Engineer: The target is the bacterial protein YlqD: MSGRDMAVIVKRPVILKNIVTPAFKEQLTKELEHTIRQIETWLQQEEFQSRRLIAEAQKRDPRRVNQLREEVHQEREKQEQVKSNLSQKLAQVKELEIDTLFTSGTYDAPVKIEVGDDIRAKLSQAEIIVKDGVVVQVIE

The starting binder is: MEIRDHYTALEMLRAAKAGRERFARLVREARARGDKARVEELMQKRFAMLQTVDEFLDLNLPPPRGDTAAKMRALSRRFGRILA

The predicted pose of the binder on its target:
């Protein structure tokens, strides 16, 4: 292979975007709602379990009860924050306008780099736009 | 088990659903044999999975910024490690 033909394959990022359709919004909404309900169930279970844990600690080592209450409180606040954040995202999904773009994810795509290429152009981020599973546009 | 370098938002949510079901089964099994350390580990993994989903969705809903692809890849790998 001559020096002119020498090439290397590297990866560049590709952003996947979905066109927002009623089906797409419904799918995201259902999965987010399920996730939020699971956090709510976990919070209820944790409240019952922590009450028992604290009651047992009061009997066995009362000096550690305040530390245990603080640990339970901090863990509960973490879960409430995740629930609140996901609830905000659910609201944003419900407000998405049909036919707008939703950034769905990313992939790495192979790109061939050869002598003479503009490296910034070759490694720039690309976009793939999909509507209900079908690629409708590629932006390089 | 294979760790994925990428997820779409919908794939991540669906994998989280399957992961929650798997972790629930593993917790039941660990409790049945009295393995308290494994129960705690599995419960922690369930929570970490939800945190990772939330961080990933942060990147999906605002318009993407220049470093979004690298962050999505890192979160996808973290999510995959949790599921493994």
């Amino acid at each position: 292979m001559s020096g002119r033909d020498m090439a290397v394959i590297v990866k560049r990022p590709v952003i996947l975007k979905n066109i927002v359709t009623p089906a797409f919004k419904e799918q995201l909404t259902k999965e987010l709602e399920h996730t939020i309900r699971q956090i709510e169930t976990w919070l209820q279970q944790e409240e019952f379990q922590s009450r028992r844990l604290i009651a047992e600690a009061q009997k066995r080592d009362p000096r550690r009860v305040n530390q245990l209450r603080e640990e339970v409180h901090q863990e509960r606040e973490k879960q409430e924050q995740v629930k609140s954040n996901l609830s905000q995202k659910l609201a944003q999904v419900k407000e998405l306008e049909i036919d707008t773009l939703f950034t769905s994810g990313t992939y790495d795509a192979p790109v061939k780099i050869e002598v003479g290429d503009d490296i910034r152009a070759k490694l720039s981020q690309a976009e793939i736009i999909v509507k209900d599973g079908v690629v409708v546009q590629v932006i390089e | 088990m294979e760790i994925r370098d990428h997820y779409t938002a919908l794939e991540m949510l669906r994998a989280a659903k399957a992961g929650r079901e798997r972790f629930a089964r593993l917790v039941r099994e660990a409790r049945a044999r009295g393995d308290k350390a494994r129960v705690e580990e599995l419960m922690q993994k369930r929570f970490a999975m939800l945190q990772t989903v939330d961080e990933f969705l942060d990147l999906n809903l605002p318009p993407p910024r220049g470093d979004t692809a690298a962050k999505m890849r890192a979160l996808s790998r973290r999510f995959g490690r949790i599921l493994a």

Analyst: Every structure and binding effect here is computed, so each is a presumably reasonable estimate rather than a measurement.

Engineer: Binder Asp54, in helix 2, forms a salt bridge with target Lys89, hydrogen-bonds to Asn85 and touches Leu86. What's the predicted binding outcome of D54K?

Analyst: A large reduction, so the starting design remains the current lead. The mutant has no reliable placement on the target. Lysine probably replaces attraction to target Lys89 with repulsion.

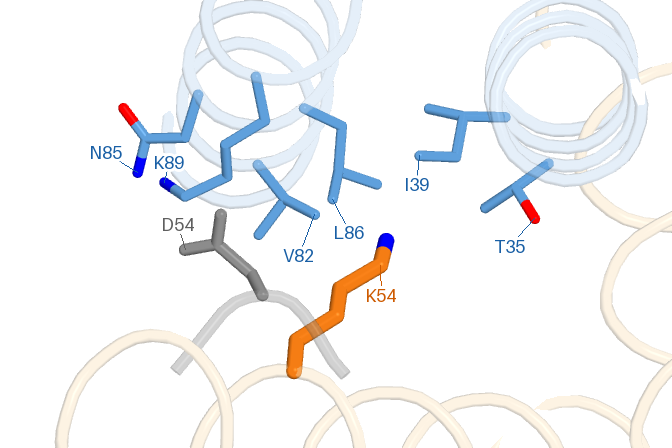
D54K near target Asn85, Leu86 and Lys89, with the old side chain gray, the new one orange and target residues blue. In every panel, a dashed line is a polar contact in that particular model; the description keeps to bonds found in a majority of the models.

Engineer: Binder Arg46, in helix 2, only grazes target Gln38 and Trp42. Say whether R46Q raises predicted binding.

Analyst: It does, greatly, and this becomes the current lead. Gln46 just brushes target Trp42. Elsewhere, binder His6 gains hydrogen bonds to target Thr106, although binder Asn60 loses its packing against target Thr103 and binder Asp5 approaches the like-charged target Asp108. The local contacts don't explain so large a gain.

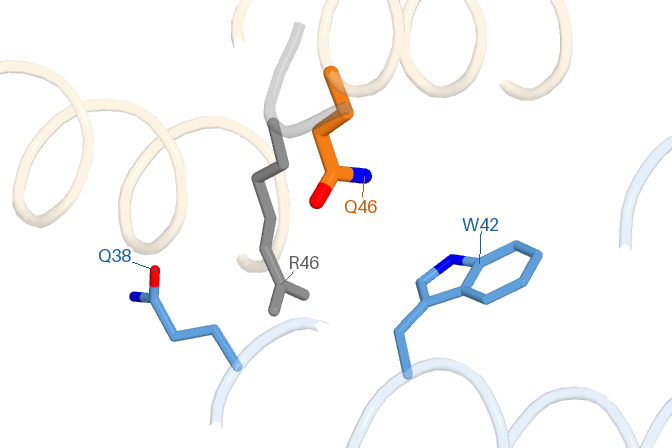
R46Q beside target Gln38 and Trp42.

Engineer: Binder Arg20, in helix 1, rests against target Gln38, and binder Asp58, in helix 2, pairs with target Lys89. Does R20Q/D58E leave modelled binding intact?

Analyst: Yes, and it improves it, so both mutations are kept. Gln20 and Glu58 preserve those contacts. Binder Ala24 and Gln46 now lie against target Trp42, and Gln46 hydrogen-bonds to target Gln79, while binder Gln44 loses its bond to target Lys78. A closer fit around the tryptophan may help, but neither mutation can be credited separately.

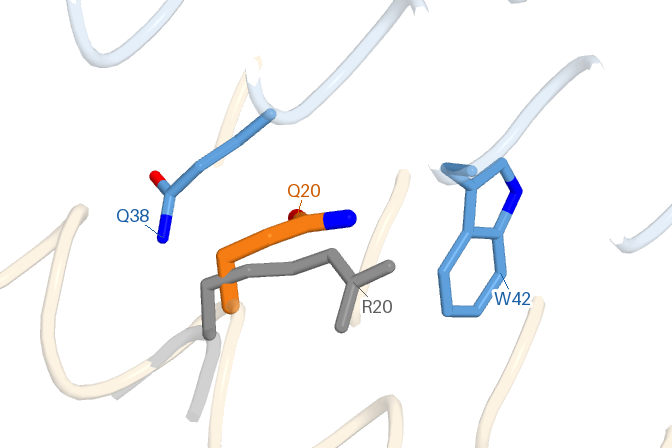
R20Q beside target Gln38 and Trp42.

Engineer: Binder Asn60, at the end of helix 2, touches target Phe102 and hydrogen-bonds to the backbone of Thr103 and Ser104. Does N60S leave the binder's predicted affinity intact?

Analyst: No, it actually increases, and Ser60 joins the current lead. Serine still touches target Phe102 and bonds to the Thr103 backbone through both its side chain and its own backbone. Binder Pro62 and Ala69 reach target Leu96 and Ile15, respectively, while binder Asp54 loses its hydrogen bond to target Asn85. The shorter side chain may let the helix end settle closer to the target strand.

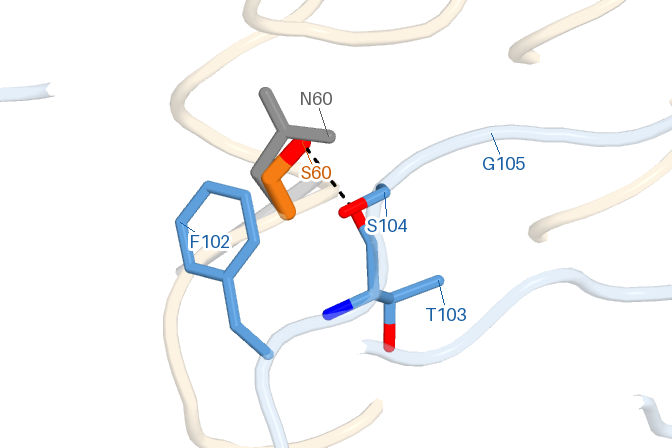
N60S alongside target Phe102, Thr103 and Ser104.

Engineer: Binder His6, in a loop, leans on target Tyr107, and binder Glu21, in helix 1, skims target Gln38. What's the computed binding outcome of H6M/E21G?

Analyst: A steep reduction, with no dependable bound structure, so both are dropped. Methionine may fit the tyrosine less well than a histidine ring does, or glycine may destabilize helix 1. Their effects can't be separated here.

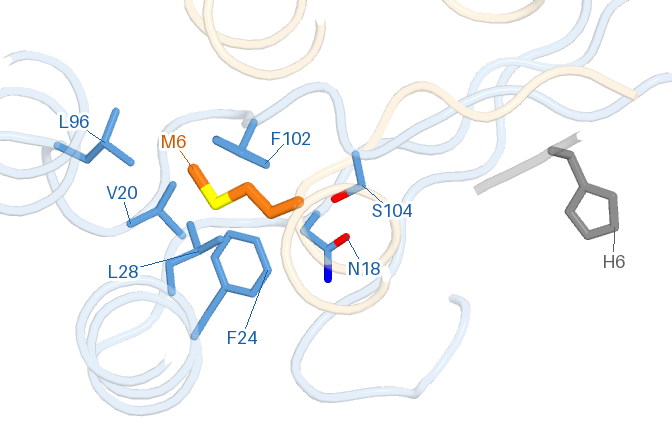
H6M with target Phe24, Leu28, Phe102 and Ser104.

Engineer: Binder Met72, in helix 3, lies over target Thr103 and Gly105. Say whether M72N raises expected binding.

Analyst: It doesn't; it lowers it sharply, and the current lead stands. How this mutant would dock is uncertain. Glycine leaves the strand's surface open, and a long, flexible methionine probably covers it in a way that short, polar asparagine cannot.

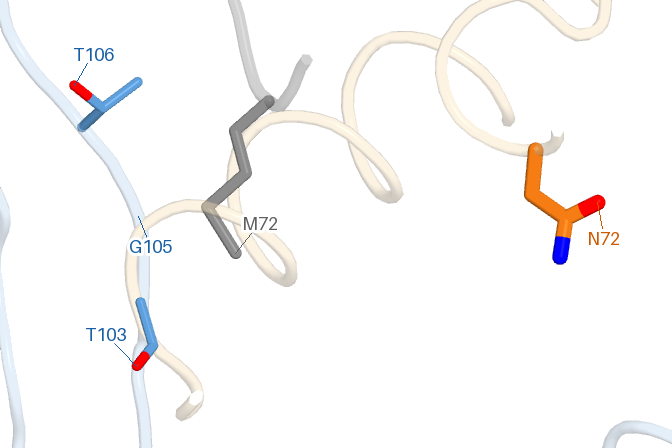
M72N near target Thr103, Gly105 and Thr106.

Engineer: Binder Arg14, in helix 1, forms a salt bridge with target Glu31, and binder Leu57, in helix 2, contacts target Leu32 and Lys89. Does R14V/L57I leave predicted binding intact?

Analyst: Yes, essentially untouched, and neither is adopted. Ile57 keeps the same partners, as suits a similar hydrophobic residue. Val14 hardly reaches target Glu31, so that salt bridge seems dispensable, perhaps because binder Lys17 also pairs with the glutamate.

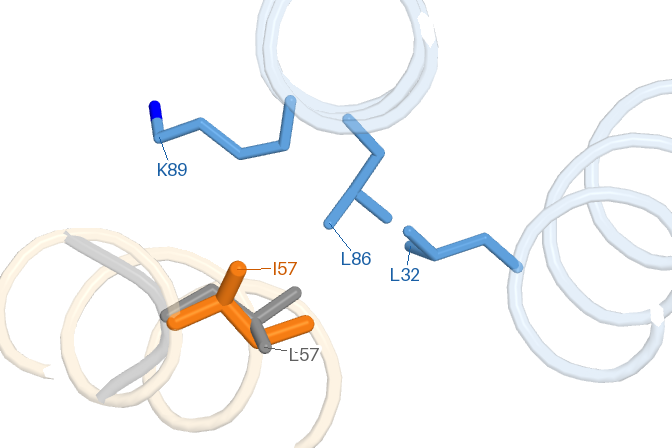
L57I among target Leu32, Leu86 and Lys89.

Engineer: Binder Thr8, in the loop before helix 1, touches target Ser104. Does T8I leave the binder's modelled affinity intact?

Analyst: Yes, it is intact, and the current lead is unchanged. Ile8 keeps that contact and adds target Leu16. Both side chains branch near the backbone, which may explain the tolerance, but the extra hydrophobic contact brings no clear benefit.

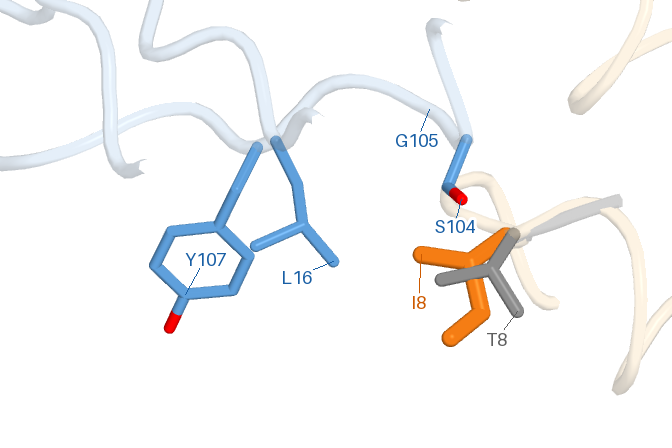
T8I near target Leu16, Ser104 and Tyr107.

Engineer: Binder Phe47, in helix 2, sits against target Lys78 and Val82. What's the expected binding outcome of F47Q?

Analyst: No meaningful shift, so Phe47 stays. Gln47 gives up target Val82 but still touches Lys78, and it hydrogen-bonds to that lysine's backbone and to Gln79. The polar bonds plausibly offset the lost hydrophobic packing.

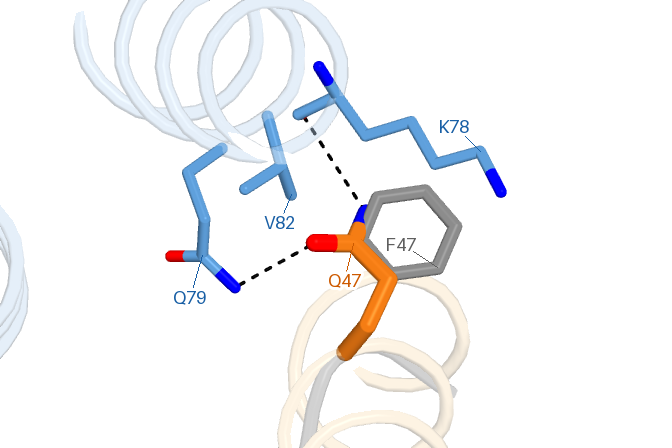
F47Q beside target Lys78, Gln79 and Val82.

Engineer: Binder Asp54 pairs with target Lys89, and binder Leu61, in the loop after helix 2, nestles among target Lys89, Gln92, Leu96 and Phe102. Say whether D54S/L61R raises predicted binding.

Analyst: It doesn't; it lowers it severely, and both are discarded. No trustworthy complex emerges. Serine removes a negative charge beside target Lys89, while arginine brings a positive one into a partly hydrophobic pocket next to it. Either could be responsible.

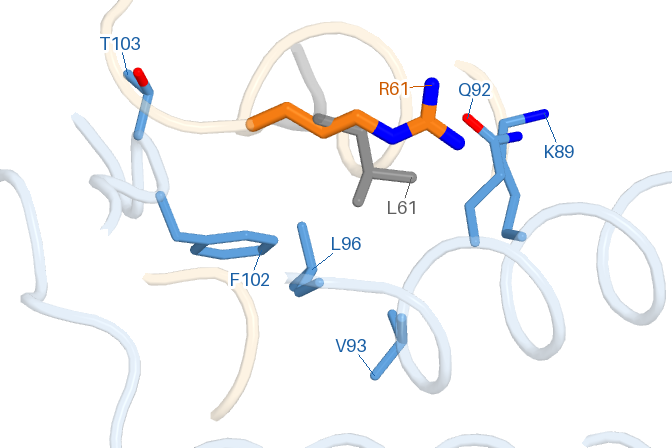
L61R among target Lys89, Gln92, Leu96 and Phe102.

Engineer: Binder Arg31, in helix 1, forms a salt bridge with target Glu46 and touches Gln49, while binder Leu57 meets target Leu32 and Lys89. Does R31H/L57Y leave computed binding intact?

Analyst: No, it badly impairs it, so the current lead holds. The binder's position becomes uncertain. Histidine, shorter and mostly uncharged, probably can't sustain the salt bridge, and tyrosine may be too bulky where leucine and isoleucine fit. The blame can't be assigned to one alone.

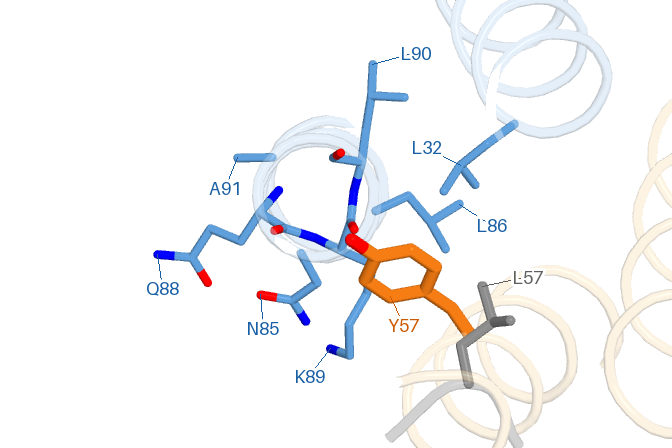
L57Y near target Leu32, Leu86 and Lys89.

Engineer: Binder Ala24, in helix 1, contacts target Trp42. Does A24V leave the binder's predicted affinity intact?

Analyst: Yes, it stays about level, and Ala24 is retained. Valine rests on the same tryptophan. There seems to be room for a slightly larger hydrophobic group, but it finds no new partner.

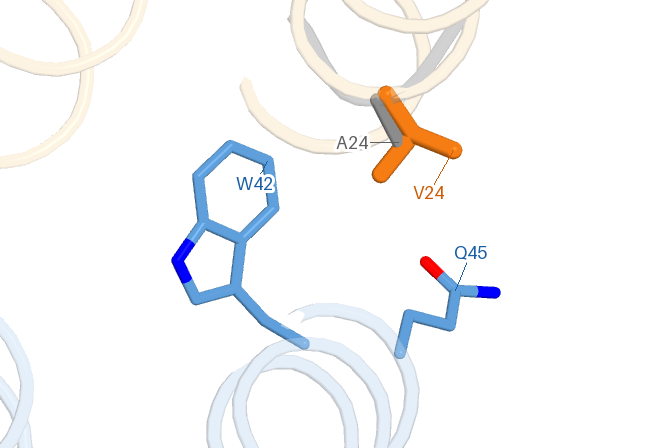
A24V beside target Trp42 and Gln45.

Engineer: Binder Lys17, in helix 1, pairs with target Glu31, touches His34 and hydrogen-bonds through its backbone to Gln38. Binder Arg73, in helix 3, pairs with target Asp108. What's the modelled binding outcome of K17T/R73K?

Analyst: No meaningful shift, and neither is carried forward. Thr17 loses the salt bridge but keeps the other contacts and adds packing against target Gln38. Lys73 preserves the salt bridge to target Asp108, suggesting that either positive side chain serves there.

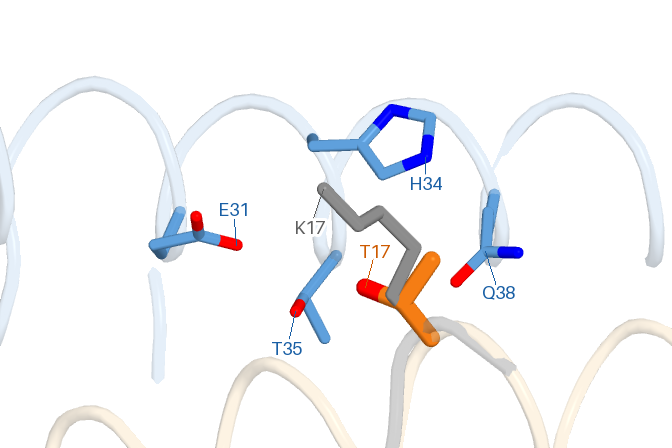
K17T near target Glu31, His34 and Gln38.

Engineer: Binder Leu50, in helix 2, fits against target Ile39 and Val82. Say whether L50H raises expected binding.

Analyst: It doesn't; it lowers it greatly, so Leu50 stays. The binder shifts, leaving His50 without a stable partner. Binder Met43, Gln46 and Asp54 also lose contacts with target Glu46, Gln79 and Asn85, respectively. A polar ring probably suits this hydrophobic patch between the target's helices poorly.

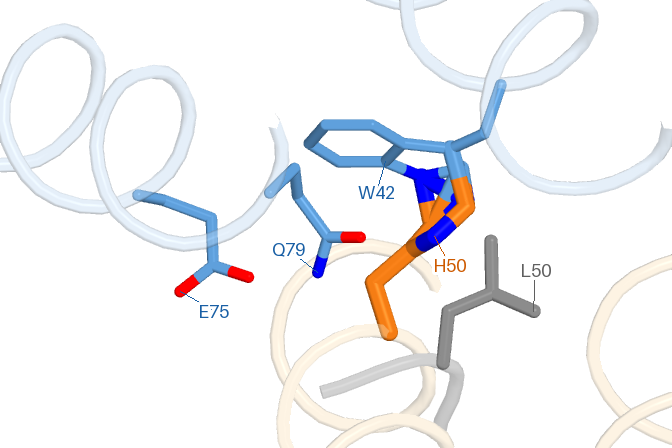
L50H with target Trp42, Glu75 and Gln79.

Engineer: Binder Gln46 touches target Trp42 and hydrogen-bonds to Gln79, while binder Ser60 engages target Phe102 and the Thr103 backbone. Does Q46R/S60A leave predicted binding intact?

Analyst: No, it impairs it heavily, and the current lead stands. The binder moves: Arg46 only grazes target Ile39, and Ala60 has no consistent contact. Binder Met43 loses target Glu46, and binder Leu50 loses target Val82. Alanine lacks the hydroxyl that bonds to the strand, which may matter, but the returning arginine could also contribute.

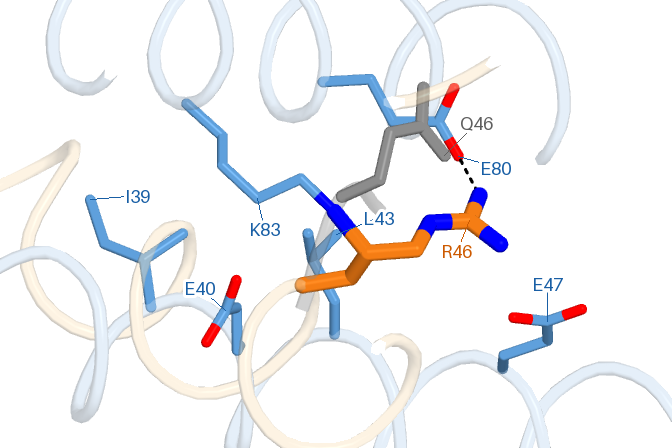
Q46R with target Ile39, Leu43 and Glu80.

Engineer: Binder Met43, in helix 2, contacts target Trp42, Glu46 and Glu75, and binder Gln46 contacts target Trp42 and Gln79. Does M43K/Q46R leave the binder's computed affinity intact?

Analyst: Yes, it is about the same, so the pair isn't adopted. Lys43 still touches target Trp42 and Glu75 and forms a salt bridge with Glu46, while binder Arg46 keeps the glutamine's contacts. Binder Gln20 gains hydrogen bonds to target Thr35 and Gln38, and binder Val27 reaches target Trp42, but binder Leu50 loses target Val82. Arginine's effect at position 46 thus seems to depend on the surrounding sequence, and the new salt bridge may compensate for it here.

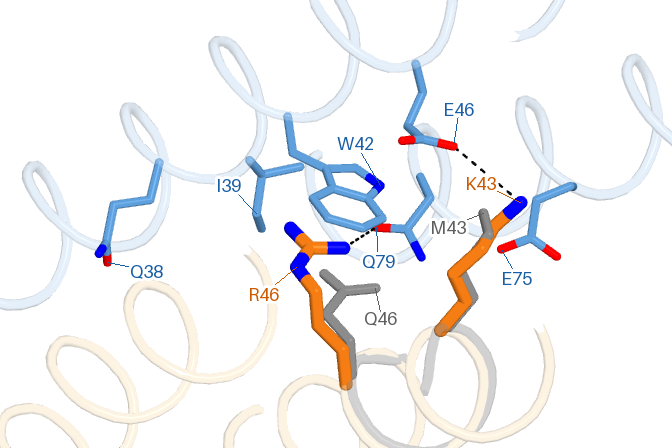
M43K/Q46R near target Trp42, Glu46, Glu75 and Gln79.

Engineer: Which design comes out best overall?

Analyst: The one carrying R20Q/R46Q/D58E/N60S, which is predicted to bind far better than the start: MEIRDHYTALEMLRAAKAGQERFARLVREARARGDKARVEELMQKQFAMLQTVDEFLELSLPPPRGDTAAKMRALSRRFGRILA

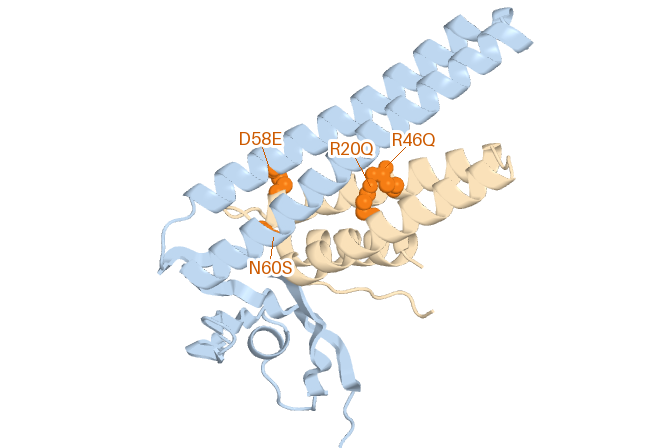
The whole final complex, with the target pale blue, the binder pale orange and the side chains that differ from the start as orange spheres.

Engineer: What does this target want from a binder?

Analyst: The predictions favor hydrophobic side chains at binder position 50, against target Ile39 and Val82, and at 72, over target Thr103 and Gly105. They also favor an acid at 54 facing target Lys89, a small hydrogen-bonding serine at 60 beside the target strand, and glutamine at 46 near target Trp42, though arginine is tolerated there alongside binder Lys43.

Evidence from paired mutations is less certain, but it supports keeping binder His6, Arg31 and Leu61, along with Gln20 and Glu58, an aliphatic residue at 57 and a positive one at 73. Binder positions 8, 14, 17, 24 and 47 appear more forgiving. The clearest things to avoid are a positive charge facing target Lys89 and polar replacements for binder Leu50 or Met72.